# Substitutions in a nanobody modelled against a CcmA-like protein

The target is annotated as a protein from Methanomicrobiales resembling CcmA, an integral membrane protein involved in cell shape determination. The sequence may cover only one domain.

Target sequence: MARMARVIQKGSTFYAPKGAYYEGNVRIDGDFIVPARTHFWGRLVVTGRLELGKKSSVALDVECGSAIIGSHARIKGPLVSAGDVSLLDHCVVYTVTAGGKVMLRPDVHVGDVTSADTIIVHGKVKSGKLTGKSMKVLGN

Starting nanobody (VHH): QVQLQESGGGLVQPGGSLRLSCAASGTIISSSLMGWYRQAPGKERELVASIAPSGSTYYAESVEGRFTISRDNVKNTLYLQMNSLKPEDTAMYYCRDLFRGSWGQGTQVTVSS

Here is the predicted structure of the unmutated complex.
């Protein structure tokens, strides 16, 4: 099994190099910026802010401090966030549980979503049960 | 049945410190998404800090650098260390187990000279 590509650190922020594949579980203690088309075959744990680039994938679970999930990204397992989660256009995510707000952009497919705060839905989404403190539905 | 009991609130001067505790039973806090929320008079309840099972943490921008969430898995207790307190931190503080949907009863923090 090939060892995963290294990450680049600038202060408390970590970056995946372009074109990286990660075959095992990945844990980043800090913020993690992931470019487009990066693929994780295991679990992804990011103790800070995760920015997952468009068309990237995670084969298992994601756990993070907060997340922005790029358009067309796919997460096959649960996404658990201590804070806010944004799912950008066309994401496919199994489930979301967030301590903060959850934003669902147009054409997102997700199962059950639980937020301790507001769930914001932009346009049409396909979802399971949405459970939040409040809900905003916006037209675009 | 989850029970969450907050303690450690009180009256403190600006610049002071408090440590809040949340003793939990009926749940294992190291296996849950746990959070501290606060509600000031006339405001909505807001997330202050949270910790996920992996140890991932989140802090609201208004408290980052001043507050620290932690847990003691042996005592099954969640903590919020609050340093450099400001009058705007005045609120009722609540512990929550988000996987179970449970809330504590709250502990009052008042920052006033």
């Amino acid at each position: 099994m090939a060892r995963m590509a290294r990450v680049i650190q600038k202060g408390s922020t970590f970056y995946a190099p372009k074109g990286a594949y990660y075959e095992g579980n990945v844990r980043i203690d800090g913020d993690f910026i992931v470019p487009a088309r990066t693929h994780f075959w295991g679990r992804l744990v990011v103790t800070g802010r995760l920015e997952l680039g468009k068309k990237s994938s995670v084969a298992l679970d994601v756990e993070c401090g907060s997340a922005i999930i790029g358009s067309h990204a796919r997460i096959k397992g649960p996404l658990v966030s201590a804070g806010d989660v944004s799912l950008l256009d066309h994401c496919v995510v199994y489930t979301v549980t967030a301590g903060g707000k959850v934003m669902l952009r147009p054409d997102v497919h997700v199962g059950d979503v639980t937020s301790a705060d507001t769930i914001i839905v932009h346009g049409k989404v396909k979802s399971g049960k949405l459970t939040g403190k409040s809900m905003k539905v916006l037209g675009n | 049945q989850v029970q969450l009991q907050e303690s450690g609130g009180g009256l403190v001067q600006p610049g002071g410190s408090l440590r809040l505790s949340c003793a939990a039973s009926g749940t294992i806090i190291s296996s849950s998404l746990m959070g501290w929320y606060r509600q000031a008079p006339g405001k909505e309840r807001e997330l202050v800090a949270s910790i996920a099972p992996s140890g991932s943490t989140y802090y609201a921008e208004s408290v980052e650098g001043r507050f620290t969430i932690s847990r003691d898995n042996v005592k099954n207790t969640l903590y919020l260390q609050m340093n450099s307190l400001k009058p705007e931190d005045t609120a009722m503080y609540y512990c929550r187990d988000l996987f179970r949907g449970s809330w504590g009863q709250g502990t009052q923090v008042t920052v006033s000279s």

The site spans strands and loops. Target strands supply residues including V45, E63, C64, V80 and T97, and the loops add T47, A82, G83, G99, A116 and K133. Numbering runs sequentially along each chain and follows no antibody scheme.

All structures and outcomes here are computed, and none has been confirmed by experiment. Each round makes two substitutions in the incumbent, the best nanobody so far, and is compared with it. Substitutions are carried forward only when the variant takes its place.

## Round 1: S50->N and T57->D

With S50->N and T57->D in CDR2, the modelled interaction gets weaker. Binder S50 lies against target A82 and hydrogen-bonds to its backbone, while binder T57 only grazes the target. The variant has no reliable pose, so the cost of a larger amide cannot be separated from that of an added charge.

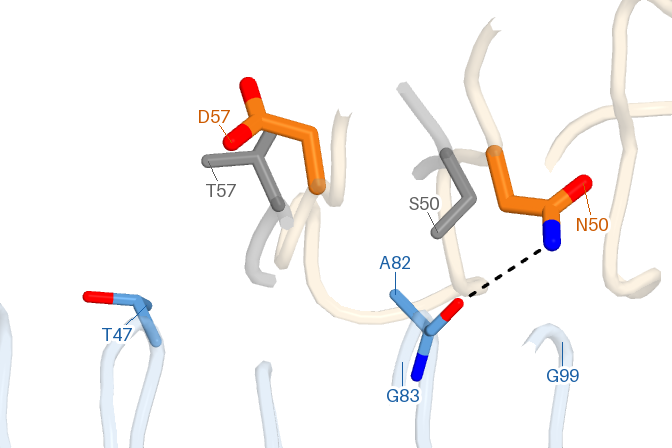
S50->N and T57->D near target T47, A82, G83 and G99, with old side chains in gray, new ones in orange and target residues in blue. Here and below, any dashes link polar atoms that lie close in one sampled model; the text counts only contacts that most of the models share.

## Round 2: L33->E and F99->V

L33->E in CDR1 and F99->V in CDR3 make the modelled interaction much weaker. The original leucine covers target S81, A82 and A98, and the phenylalanine covers target V80 and T97. No dependable pose emerges, but placing a carboxylate on this uncharged patch while shrinking its aromatic cover is plausibly costly.

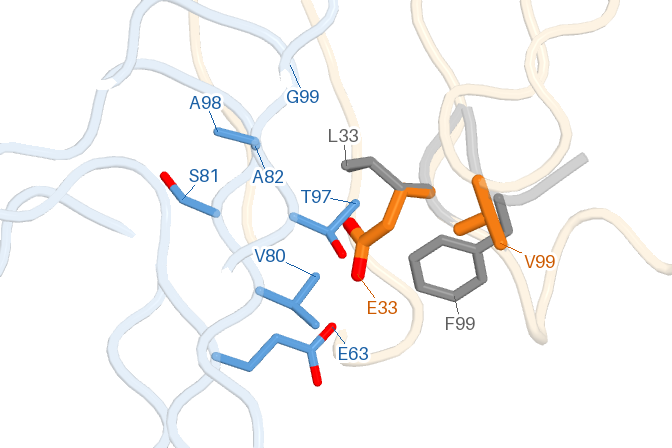
L33->E and F99->V overlaid on the earlier pose, near target V80, S81, A82, T97 and A98.

## Round 3: A52->Y and S54->T

The modelled interaction weakens sharply with A52->Y and S54->T in CDR2. Both original residues meet target E63, the alanine by packing and the serine through side-chain and backbone hydrogen bonds. The variant cannot be placed with confidence; tyrosine may be too large for the space alanine occupies.

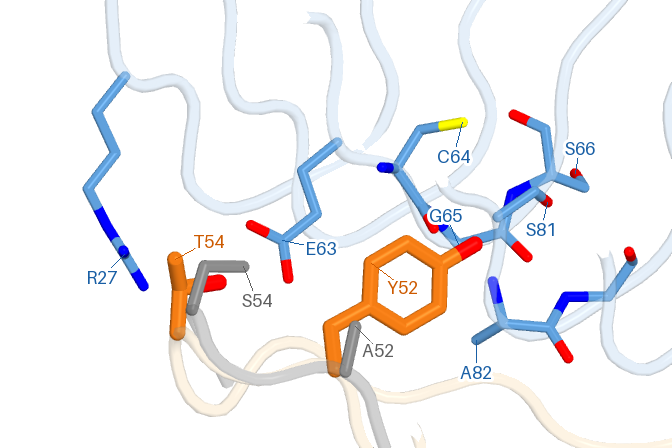
A52->Y and S54->T overlaid on the earlier pose, near target R27, E63 and A82.

## Round 4: S54->D and F99->I

Combining S54->D with F99->I leaves the modelled interaction far weaker. The new pose is uncertain. Aspartate would put a negative charge beside target E63, where serine forms a hydrogen bond, and isoleucine would remove the ring from target V80 and T97. Either could explain the loss.

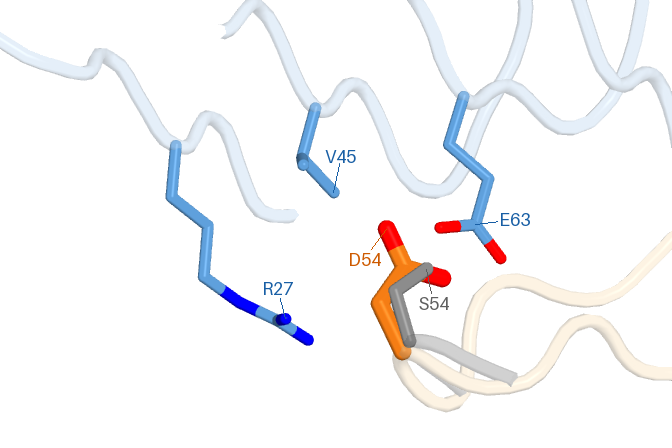
S54->D overlaid on the earlier pose, near target R27, V45 and E63.

## Round 5: A52->T and S56->V

With A52->T and S56->V in CDR2, the modelled interaction gets much stronger, and this variant becomes the incumbent. Where alanine only rests against target E63, threonine hydrogen-bonds to it and also reaches target V80 and A82. Its hydroxyl and methyl groups suit this boundary between charged and nonpolar surface. Valine keeps the serine's contacts with target T47 and C64 but offers them more hydrocarbon.

Nearby, binder L33 shifts from target A82 to V80, and binder S54 loses a backbone hydrogen bond to target R27. Both substitutions may contribute to the gain.

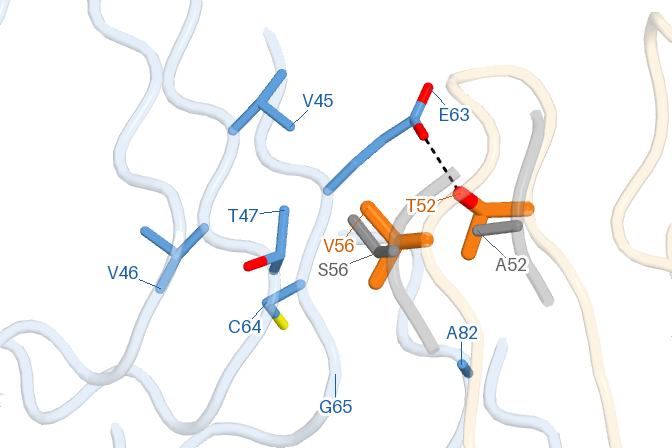
A52->T and S56->V near target T47, E63, C64 and A82.

## Round 6: T52->K and F99->Q

T52->K with F99->Q greatly weakens the modelled interaction. Lysine could in principle pair with target E63, but it is much longer than the threonine lodged against target V80 and A82. Glutamine replaces the ring on target V80 and T97 with a polar amide. Without a trustworthy pose, both explanations remain tentative.

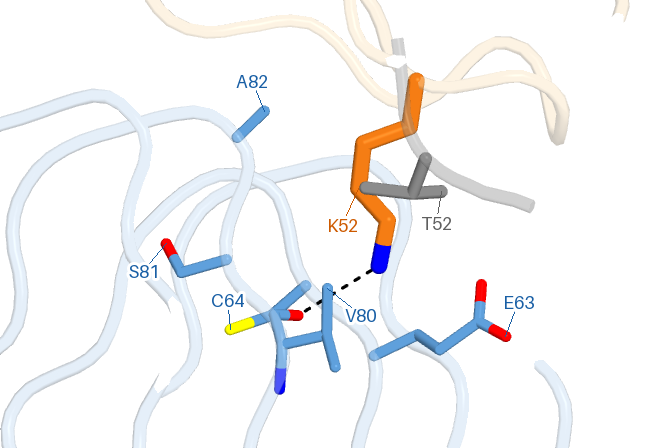
T52->K near target E63, V80 and A82.

## Round 7: S50->N and V56->L

The modelled interaction is much weaker with S50->N and V56->L. Asparagine preserves the hydrogen bond to the backbone of target A82, and leucine extends beyond target T47 and C64 to V45 and E63. However, binder L33 leaves target V80, and framework Y37 loses its hydrogen bond to the backbone of target G99. The larger side chains may nudge the nanobody out of position.

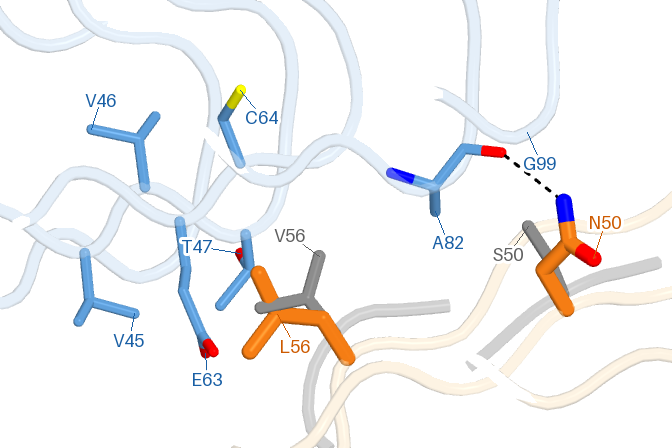
S50->N and V56->L near target V45, T47, E63, C64 and A82.

## Round 8: S50->Y and Y58->F

S50->Y and Y58->F in CDR2 give a far weaker modelled interaction. The first puts a large ring where serine fits closely against target A82, and the second removes the hydroxyl from a ring lying on target A82 and G83. Crowding is a reasonable guess, though the variant's placement is unresolved.

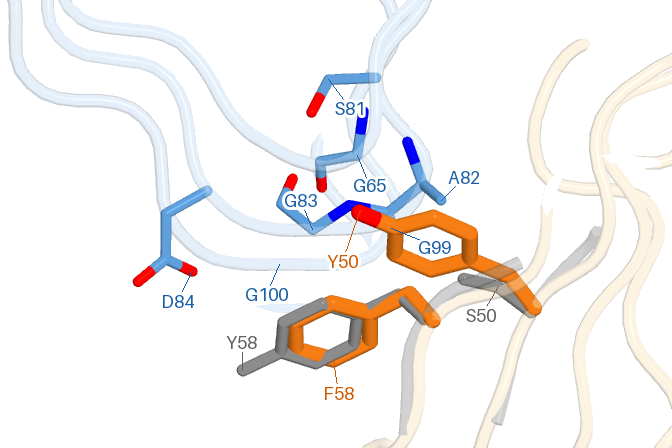
S50->Y and Y58->F overlaid on the earlier pose, near target A82, G83 and G99.

## Round 9: T52->Y and P53->H

After T52->Y and P53->H in CDR2, the modelled interaction gets much weaker. Both outgoing residues contact target E63. Tyrosine probably cannot reproduce the threonine's close hydrogen bond, and losing proline may loosen the loop. No reliable pose is available to distinguish these effects.

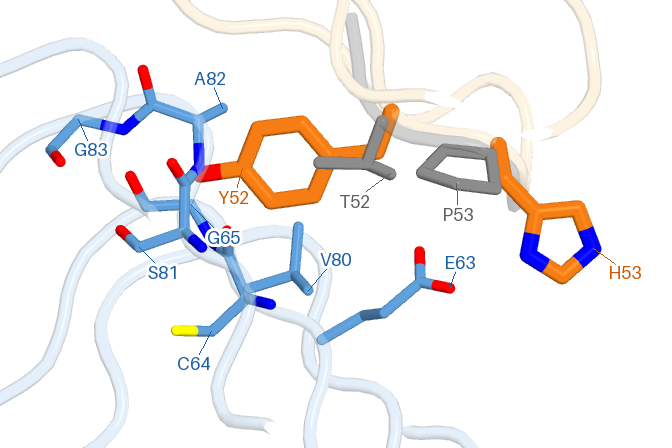
T52->Y and P53->H overlaid on the earlier pose, near target E63, V80 and A82.

## Round 10: T52->F and V56->A

A much weaker modelled interaction follows T52->F and V56->A. Phenylalanine has no hydroxyl to offer target E63, and alanine provides less surface than valine for target T47 and C64. These are chemical expectations, since the variant's pose is uncertain.

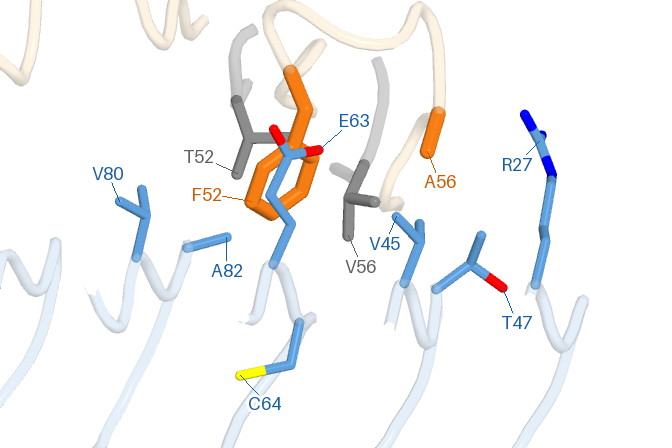
T52->F and V56->A near target T47, E63, C64, V80 and A82.

## Round 11: T52->Y and L98->Y

Pairing T52->Y with L98->Y in CDR3 weakens the modelled interaction considerably. Rings replace the threonine at target E63 and the leucine on target A116. As with every earlier aromatic residue at binder position 52, no dependable pose results, which suggests limited room there.

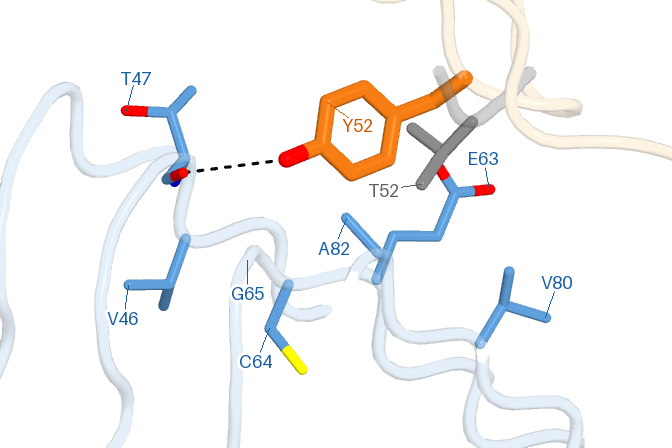
T52->Y near target E63, C64, V80 and A82.

## Round 12: I29->V and V56->S

With I29->V in CDR1 and V56->S, the modelled interaction gets weaker. Binder position 29 has no persistent target contact before or after. The restored serine still touches target T47 and C64 and adds a hydrogen bond to the backbone of target V46, while binder L33 loses target V80. Nonpolar packing at position 56 seems to be worth more than that bond, although an indirect effect of I29->V remains possible.

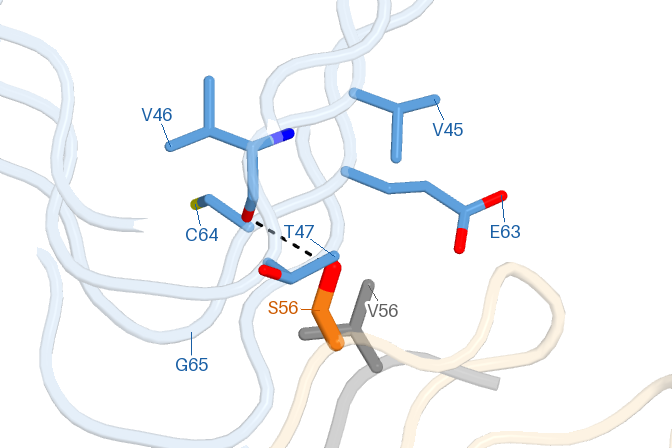
V56->S near target V46, T47 and C64.

## Round 13: S54->R and L98->V

S54->R and L98->V make the modelled interaction stronger, and both enter the incumbent. Arginine keeps the backbone hydrogen bond to target E63 and replaces the serine's side-chain bond with salt bridges to target D61 and E63. It also lies against target R43, whose like charge may offset some of the benefit. The smaller valine retains the leucine's contact with target A116. The individual contributions are unknown.

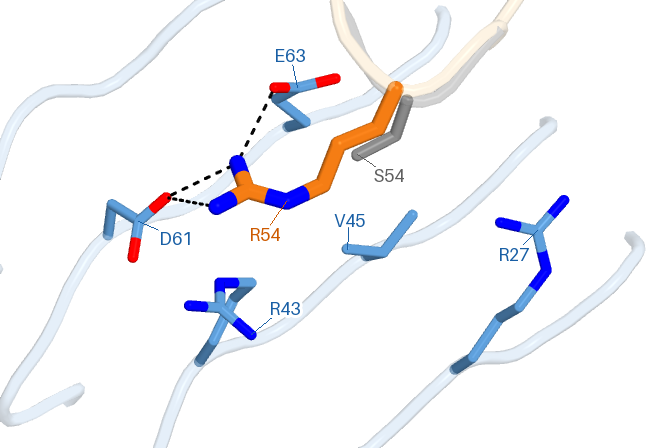
S54->R near target R43, D61 and E63.

## Round 14: T57->H and V98->F

The modelled interaction becomes far weaker with T57->H and V98->F. Histidine, like threonine, only brushes target T47, G65 and A82. Phenylalanine spreads from target A116 onto T97, A98 and G99, and framework L47 gains contact with target G99. These added contacts do not explain the loss, though the ring may be awkward to accommodate.

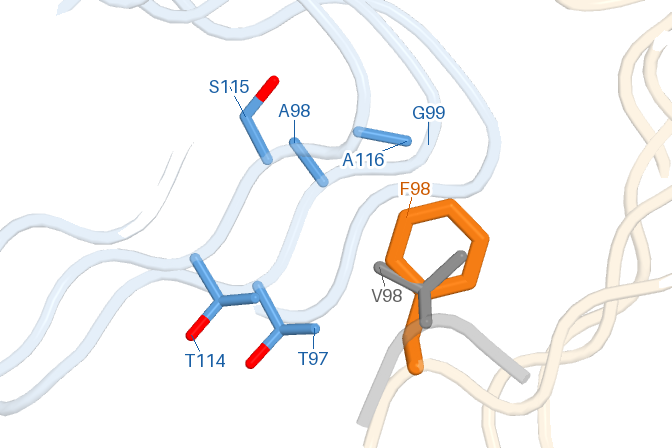
V98->F near target T97, A98, G99 and A116.

## Round 15: L33->F and V56->S

L33->F together with V56->S yields a much weaker modelled interaction. Phenylalanine adds target S81, A82 and G99 to the leucine's contacts with V80, T97 and A98, but binder V98 loses target A116. Serine again bonds to the backbone of target V46, and binder T57 gains a backbone hydrogen bond with target T47. These bonds apparently cannot make up for the missing valine, possible crowding by the ring, or both.

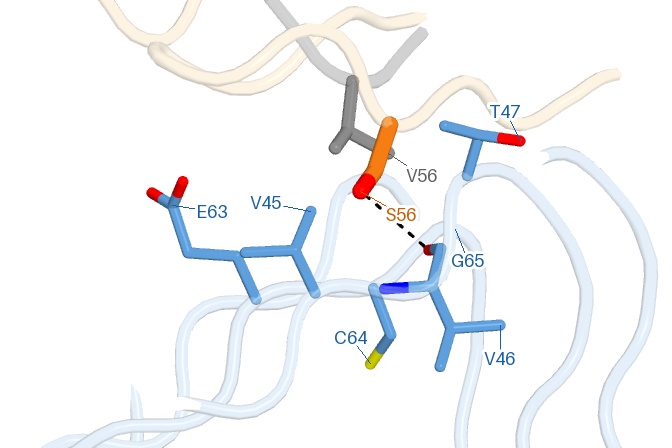
V56->S near target V46, T47 and C64.

## Round 16: R54->L and R96->I

With R54->L and R96->I in CDR3, the modelled interaction gets stronger, making this variant the incumbent. Leucine gives up the salt bridges and the close approach to target R43, yet keeps the packing and backbone hydrogen bond with target E63. Isoleucine contacts target A116 as arginine does, and its uncharged side chain may suit that methyl group better.

Elsewhere, binder L33 gains target G99 and binder Y37 gains target D117. Framework E44 loses its salt bridge to target K133, which now lies near the like-charged binder R45. Salt bridges thus appear dispensable here, although R96->I could be masking a cost of R54->L.

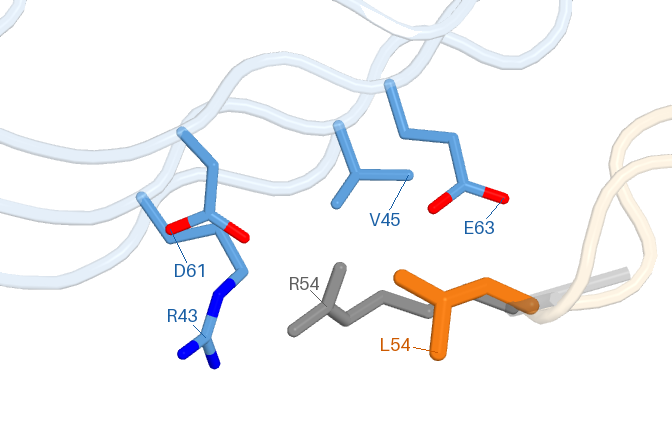
R54->L near target R43, V45, D61 and E63.

## Round 17: L54->F and V56->T

L54->F and V56->T weaken the modelled interaction substantially. Phenylalanine keeps the contacts with target E63 and reaches target R43, threonine stays on target T47 and C64, and binder Y37 loses target D117. Such modest changes do not readily explain so large a loss. Exchanging a valine methyl for a hydroxyl may matter, as may the bulkier ring.

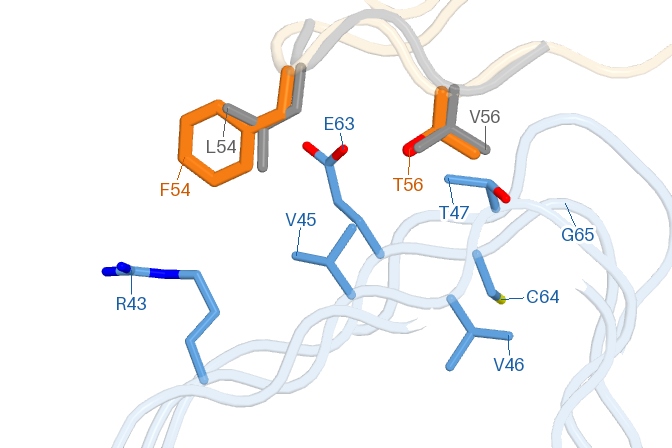
L54->F and V56->T near target R43, T47, E63 and C64.

## Round 18: T52->M and P53->H

The modelled interaction gets far weaker with T52->M and P53->H. Methionine keeps the threonine's packing and adds target S81, but loses the hydrogen bond to target E63. Histidine, like proline, makes only marginal contact. Binder L54 also loses its backbone bond to target E63, and binder L33 leaves target T97, suggesting that the hydrogen bonds anchoring CDR2 matter more than extra bulk.

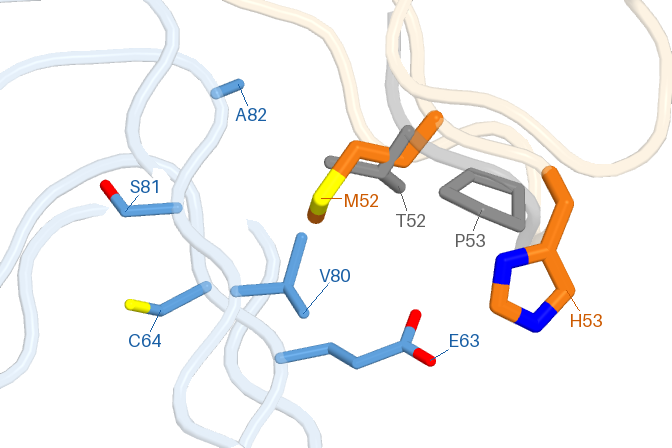
T52->M and P53->H near target E63, V80, S81 and A82.

## The final design

The best design comes from round 16 and differs from the start by A52->T, S54->L, S56->V, R96->I and L98->V. Its interface is predicted with confidence, and its modelled interaction is much stronger than that of the starting nanobody.

Final sequence: QVQLQESGGGLVQPGGSLRLSCAASGTIISSSLMGWYRQAPGKERELVASITPLGVTYYAESVEGRFTISRDNVKNTLYLQMNSLKPEDTAMYYCIDVFRGSWGQGTQVTVSS

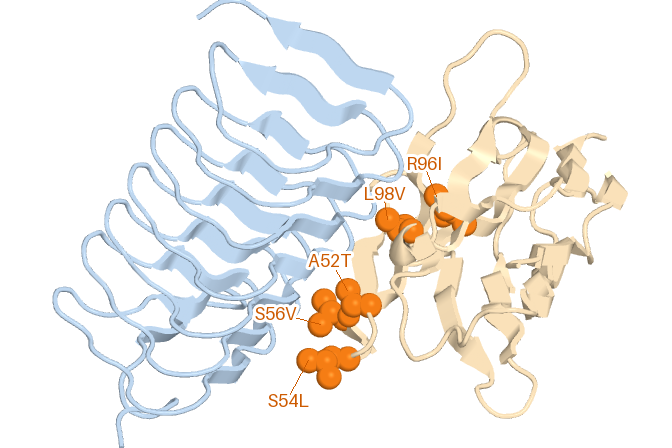
The whole final complex, with the target in pale blue, the binder in pale orange and side chains that differ from the start as orange spheres.

## What this target wants from a binder

The predictions favor compact nonpolar packing held by a few well-placed hydrogen bonds. In CDR2, they favor a small hydroxyl residue at position 50 for the backbone of target A82, threonine at 52 for target E63, and valine at 56 for target T47 and C64. Position 54 accepts leucine or arginine, both keeping the backbone bond to target E63, while binder Y58 covers target A82 and G83.

Across the rest of the site, binder L33 lies on target T97, A98 and G99, and binder F99 on target V80 and T97. Aliphatic residues at binder positions 96 and 98 meet target A116, and framework Y37 bonds to the backbone of target G99.

The predictions disfavor long or aromatic residues at binder position 52, enlargement at 50, aromatic residues at 98, acidic residues at 33 or 54, and replacement of L33, P53, V56 or F99. Because the substitutions come in pairs, these preferences are inferences, best supported where a pattern recurs, as at positions 52 and 56. Additional contacts alone do not reliably strengthen the modelled interaction.